The target is a MazF family transcriptional regulator.

Target sequence: MPFVRGQVYFCDLGYGEKPWLVVSNNARNRALGSALVARITTSRKPPLESIVQLQHDDVLAGSVLCDDIETIYADDDLRRAGALTLDTMVKVDRALKVAFRVN

Starting binder sequence: EETIRLKIERDEDKDEKFYKLKVYDEDKDEYLPAEPFLVSAGINDYNVYDAKTGKLAPYTFFYDDENKKSVLIDLATDEEYEVEYDDDVELN

Here is the predicted structure of the unmutated complex.
């Protein structure tokens, strides 16, 4: 099962079932059978540049914590939840650069 | 097995990392627009989006560096198709 950047999966990675956003590139995901994911949360957070608010036309409500990164594997117990919109992923791109201090 | 022939062209109305997608039509012997779809490109990484809705397309493609070829993946079936690119745009 290929992981595609921008897809959202529900998975329990030790924190209960939570939504996770695939942020790693497609070629890496296919080659390694895994993906790096950022947590999506509905909890209130301070207005950090590494946190992206989801828009009304996204598949979920909440925000992406671009510094809260985990790995998921193709054989994990995953539930697909659609994908975020292009506009949101542009903001996630910028937020990931902030989170890892890459220009 | 058939190879899908693609052309990716810079979209002058968009950010430099967004590209127009075209597909070769053998009957017309020309590349035709794959509207409404556009390509978001990164290093060896491409996503296809519906430009009108902003939603991820039901397929994507990537460059397989190990085998030196590009593939298209149908996300519903996980089937892969070999693709060729016209070299009009540098994608990394």
């Amino acid at each position: 099962m290929p992981f595609v950047r921008g897809q959202v999966y529900f998975c329990d990675l030790g924190y209960g079932e939570k939504p996770w956003l695939v942020v790693s590139n497609n070629a890496r995901n296919r080659a390694l059978g895994s993906a790096l994911v950022a947590r999506i949360t509905t909890s209130r957070k301070p207005p950090l540049e590494s946190i992206v608010q989801l828009q009304h036309d996204d598949v979920l409500a909440g925000s992406v914590l671009c510094d809260d990164i985990e790995t998921i594997y193709a054989d994990d117990d995953l539930r697909r939840a659609g994908a975020l919109t292009l506009d949101t992923m542009v903001k996630v791109d910028r937020a990931l650069k902030v989170a890892f201090r890459v220009n | 097995e058939e190879t899908i022939r693609l052309k990716i062209e810079r979209d002058e109305d968009k950010d430099e990392k967004f590209y127009k997608l075209k597909v070769y039509d053998e009957d017309k012997d020309e590349y035709l627009p794959a509207e409404p779809f556009l390509v978001s490109a990164g290093i060896n990484d491409y996503n296809v989006y519906d430009a009108k809705t902003g939603k991820l397309a039901p397929y994507t493609f990537f460059y397989d560096d190990e085998n030196k070829k590009s593939v298209l993946i149908d996300l519903a079936t996980d089937e892969e198709y070999e693709v060729e690119y016209d070299d009009d745009v540098e994608l990394n």

All structures and binding outcomes here are predictions, with no measurements behind them.

The first variant, Lys17Ala + Tyr49Val, is far less likely to bind than the starting design, by the model. In the starting binder, Lys17 forms a salt bridge from a loop to target Asp93, and Tyr49, on strand 5, rests against target Leu86. The variant cannot be placed reliably on the target, so its contacts are unknown. Losing the charge pair or the aromatic ring could each be costly, and this variant cannot separate the two.

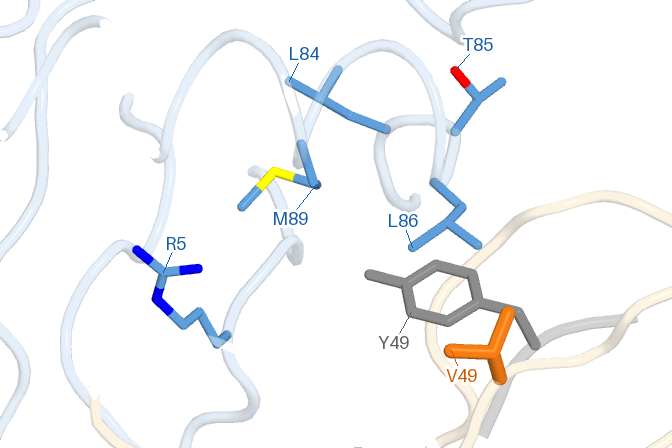
Tyr49Val near target Arg5, Leu86 and Met89, with the old side chain in gray, the new one in orange and target residues in blue. These views use one predicted model apiece and draw its polar contacts as dashes; only those that persist from model to model count as bonds in the text.

Asp78Phe leaves the predicted chance of binding about where it was. On binder strand 8, Asp78 touches target Pro2, and the larger phenylalanine also reaches target Met1 and Arg80. The added contact brings no clear benefit, and the starting design remains the current lead.

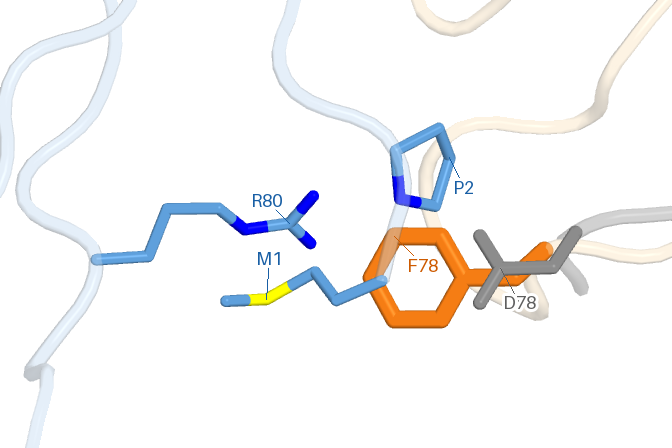
Asp78Phe beside target Met1, Pro2 and Arg80.

With Gly54Trp, the model finds binding about as likely as before. This binder loop position makes a backbone-to-backbone hydrogen bond with target Leu86. Tryptophan keeps that bond and lays its side chain against target Leu86 and Asp87. There is evidently room for a large ring, but the useful interaction may be the backbone one that both residues supply.

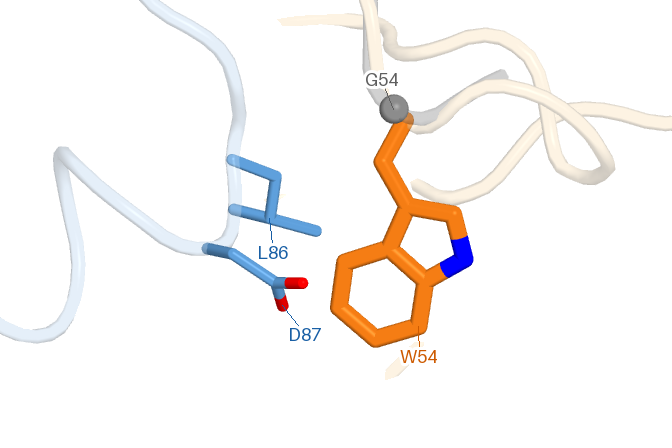
Gly54Trp with target Leu86 and Asp87.

Tyr49Glu makes binding far less likely in the prediction. The binder ring that covered target Leu86 gives way to a charged carboxylate, a poor partner for leucine, and no dependable complex emerges. Since binder Lys17 is intact here, a change at position 49 alone is enough for a large loss. Both variants that remove this tyrosine fit the idea that the site needs a broad, largely nonpolar surface.

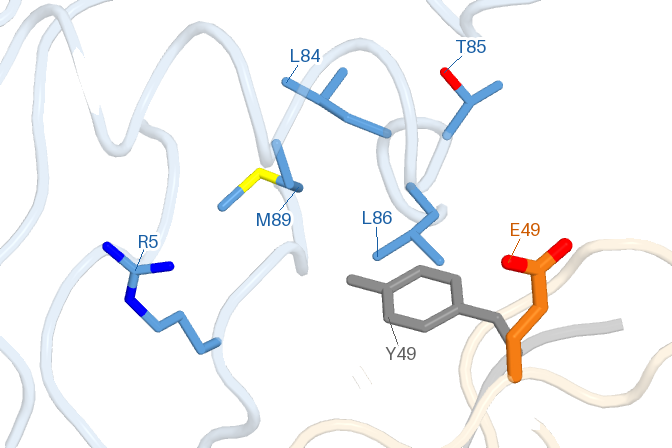
Tyr49Glu among target Arg5, Leu84, Thr85, Leu86 and Met89.

The Leu56Ile variant is less likely to bind, according to the model. Leu56 sits in a binder loop against target Ala83, while the variant's placement is too uncertain to read contacts from. The two residues are similarly hydrophobic, so shape is the likelier cause: isoleucine branches closer to the backbone and may fit this spot less well.

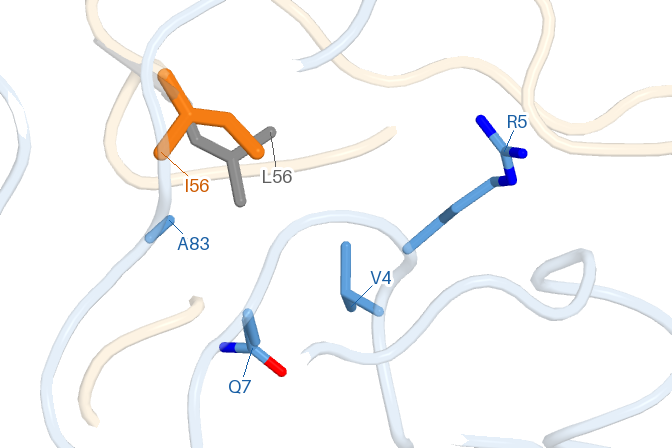
Leu56Ile near target Val4, Arg5, Gln7 and Ala83.

For Phe62Trp, the computed likelihood of binding is essentially unchanged. Either ring, on binder strand 6, lies against target Arg30. Around it the contacts shift: binder Ala41 gains packing and a backbone hydrogen bond with target Asn26, while binder Asp45 leaves target Asn25 and replaces binder Glu80 as the salt-bridge partner of Arg30. These gains and losses may roughly cancel, and the substitution is not kept.

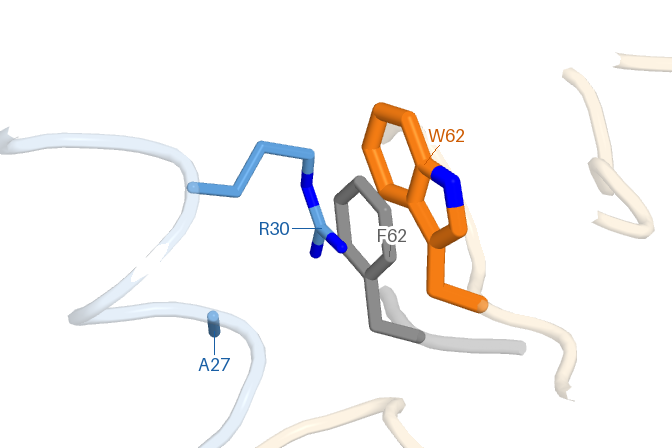
Phe62Trp next to target Ala27 and Arg30.

Ser40Tyr is more likely to bind, by the model, and becomes the current lead. On binder strand 4, serine only grazes target Leu86. Tyrosine extends along a target helix, contacting Leu86, Val90 and Asp93 and hydrogen bonding to Asp93, and binder Leu38 also settles against Leu86. Tyrosine seems to suit this mixed surface because its ring can cover the nonpolar residues while its hydroxyl reaches the carboxylate.

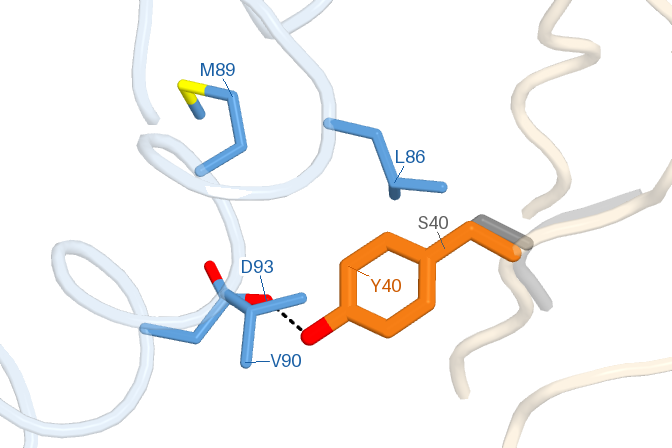
Ser40Tyr alongside target Leu86, Met89, Val90 and Asp93.

Adding Lys14Arg makes the design neither more nor less likely to bind in the model, so the current lead stands. Neither residue at this binder loop position holds a lasting contact with the target, and the positive charge is conserved. Binder Leu38 loses its packing against target Leu86, at no evident cost.

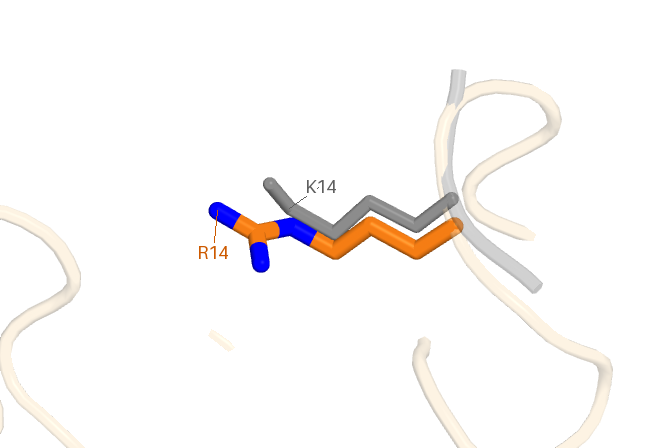
Lys14Arg, with no target residue close enough to be drawn.

Thr60Ile raises the predicted likelihood of binding and is carried forward with Tyr40. Thr60, on binder strand 6, hydrogen bonds to target Asn26 in the starting design, but once Tyr40 is present it simply lies against target Val4. Isoleucine contacts both Val4 and Asn26. Binder Leu75 also picks up target Pro2, although two backbone hydrogen bonds disappear, from binder Tyr46 to target Asn26 and from Leu75 to target Arg80. Fuller nonpolar packing plausibly outweighs those losses.

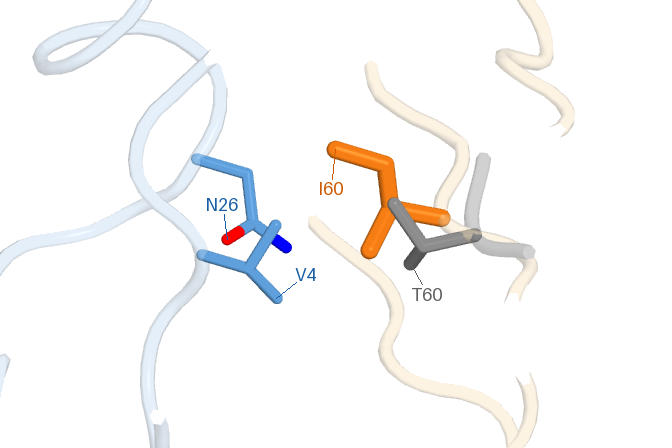
Thr60Ile with target Val4 and Asn26.

Glu82Val is predicted to be less likely to bind than the current lead. Position 82, on binder strand 8, has no persistent contact with the target as either glutamate or valine, so the contacts do not explain this result.

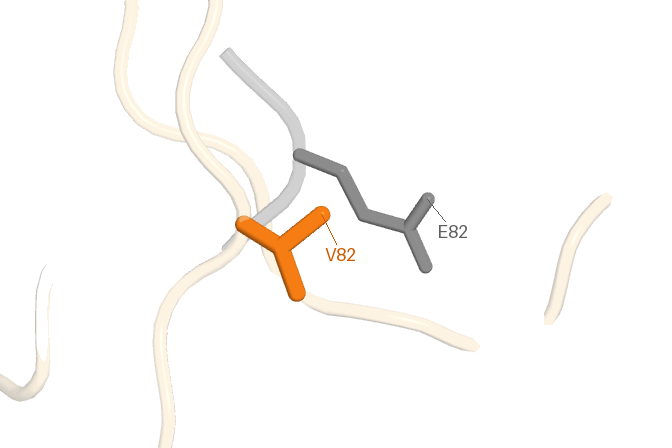
Glu82Val, with no target residue within drawing distance.

The model rates Ile60Leu + Asp78Glu as less likely to bind. Binder Leu60 keeps the contact with target Asn26 but trades target Val4 for Pro2, and binder Glu78 loses the aspartate's faint contact with target Met1 and Pro2. Elsewhere, Asn26 gains hydrogen bonds to the backbones of binder Tyr46 and Phe61 and loses one to binder Asp45, while binder Leu56 replaces Leu75 against Val4. The rearranged patch may fit less well, but neither substitution can be blamed individually.

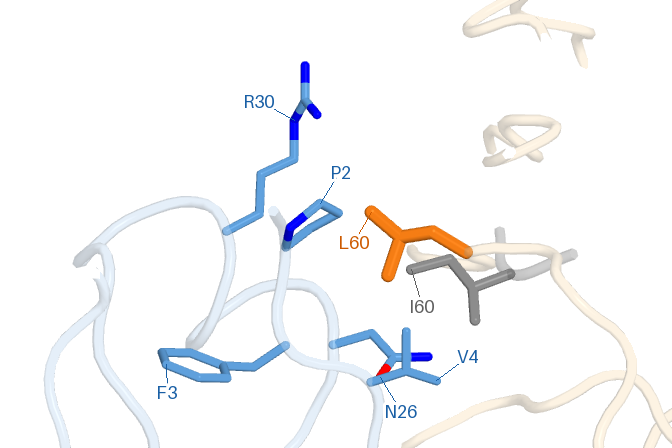
Ile60Leu among target Pro2, Phe3, Val4, Asn26 and Arg30.

Lys14Arg + Ile43Asp comes out as more likely to bind in the prediction, and both substitutions enter the current lead. Both lie in binder loops, with no stable target contact before or after, and the only contact change is that binder Leu38 eases away from target Leu86. The interface therefore offers no explanation. Lys14Arg alone was neutral on an earlier lead, which points tentatively toward Ile43Asp or the combination, but Ile43Asp is not tested alone.

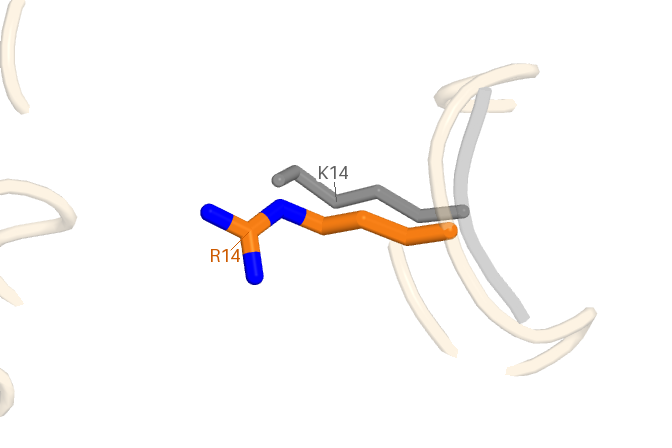
Lys14Arg in the paired variant, with no target residue near enough to show.

With Leu38Met, binding is about equally likely by the model's estimate, and leucine stays. On binder strand 4, Leu38 now only brushes target Leu86, whereas the longer, flexible methionine makes fuller contact. Binder Phe18, Tyr40 and Tyr49 already surround that residue, so further coverage may have little to add.

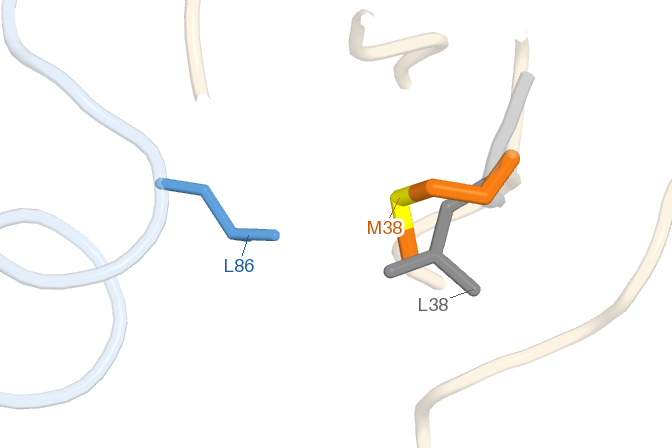
Leu38Met beside target Leu86.

Tyr40Ala lowers the modelled likelihood of binding. Alanine retains only a glancing contact with target Leu86, giving up the packing along target Val90 and Asp93 and the hydrogen bond to Asp93. Binder Glu16 gains contact with Val90 and a salt bridge to target Arg94, and binder Lys17 moves away from target Lys97, but these changes apparently fail to compensate. Serine and alanine both fare worse than tyrosine here, which suggests that reaching along the helix matters.

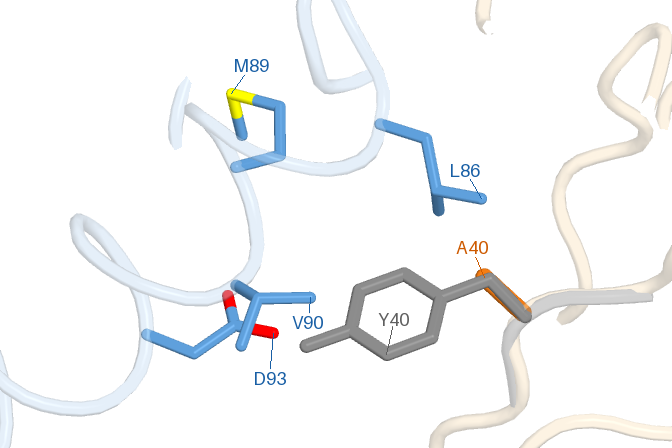
Tyr40Ala facing target Leu86, Met89, Val90 and Asp93.

By the model, Val71Trp is far less likely to bind. Val71, on binder strand 7, lightly touches target Arg30, and tryptophan finds no regular partner on the target. Binder Asp45 also loses a hydrogen bond to target Asn26, and binder Leu75 loses contact with target Pro2. The bulky ring may disturb neighbouring binder side chains and so damage the interface indirectly.

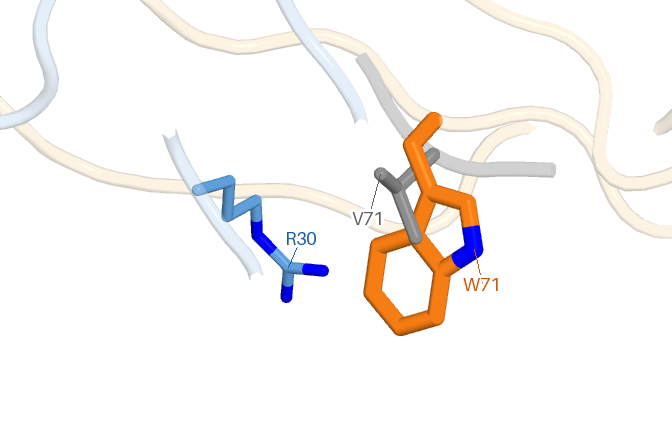
Val71Trp near target Arg30.

Lys17Asn has no clear effect on the predicted chance of binding and is not retained. In the current lead, binder Lys17 sits near the like charge of target Lys97, without its original salt bridge to target Asp93. Asparagine removes that possible repulsion and makes no consistent contact of its own. The charge at this position seems to matter little in this setting.

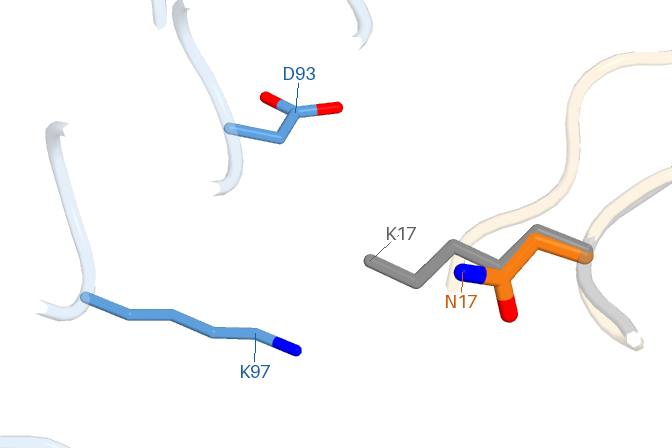
Lys17Asn with target Asp93 and Lys97.

Asn47Phe leaves the design far less likely to bind, as modelled. From binder strand 5, Asn47 hydrogen bonds to the backbone of target Arg5 and to target Asn26. A phenylalanine side chain can make neither bond and needs more room, and the variant has no trustworthy bound arrangement. The small amide probably acts as an anchor linking two segments of the target.

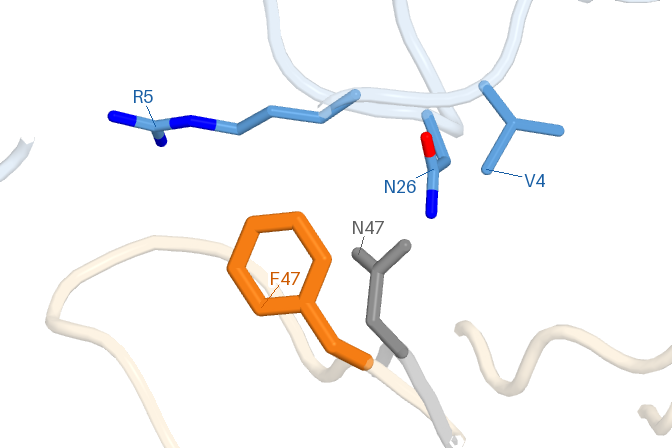
Asn47Phe near target Val4, Arg5 and Asn26.

The best design overall carries Lys14Arg + Ser40Tyr + Ile43Asp + Thr60Ile. By the model, it is far more likely to bind than the starting design, and its interface is predicted with confidence.

Final binder sequence: EETIRLKIERDEDRDEKFYKLKVYDEDKDEYLPAEPFLVYAGDNDYNVYDAKTGKLAPYIFFYDDENKKSVLIDLATDEEYEVEYDDDVELN

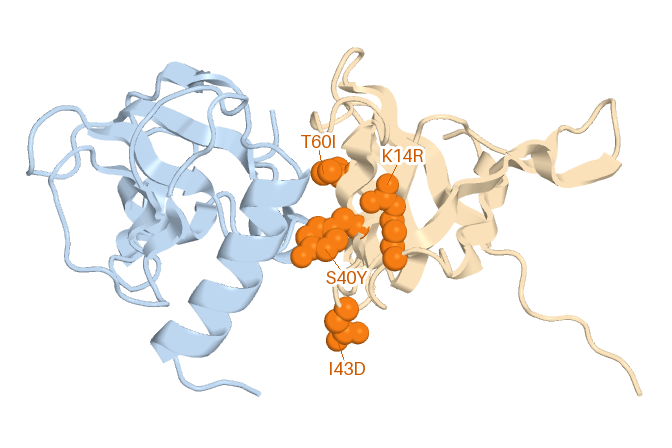
The whole final complex, with the target in pale blue, the binder in pale orange and the side chains that differ from the start as orange spheres.

For this target, the predictions favor a binder that covers two nonpolar patches and satisfies a polar site. At the patch around target Leu86, they favor aromatic side chains: binder Phe18 and Tyr49 lie against the leucine, and Tyr40 continues to target Val90 and hydrogen bonds to Asp93. Binder position 54 adds a backbone hydrogen bond, and leucine is preferred to isoleucine at position 56, beside target Ala83. At the second patch, target Pro2 and Val4, the favored design uses aliphatic side chains, with binder Leu75 touching both and Ile60 covering Val4.

The polar site centres on target Asn26, where binder Asp45 and Asn47 supply short hydrogen-bonding side chains. Nearby, target Arg30 is met by an aromatic ring at binder position 62, either phenylalanine or tryptophan, and by an acidic partner, Glu80 in the final binder.

The predictions argue against putting a negative charge at binder position 49, shrinking Tyr40, placing bulky rings at 47 or 71 and, for reasons the contacts do not reveal, replacing Glu82 with valine. Extra side-chain contact at binder positions 38, 54 and 78 is tolerated but brings no clear predicted gain.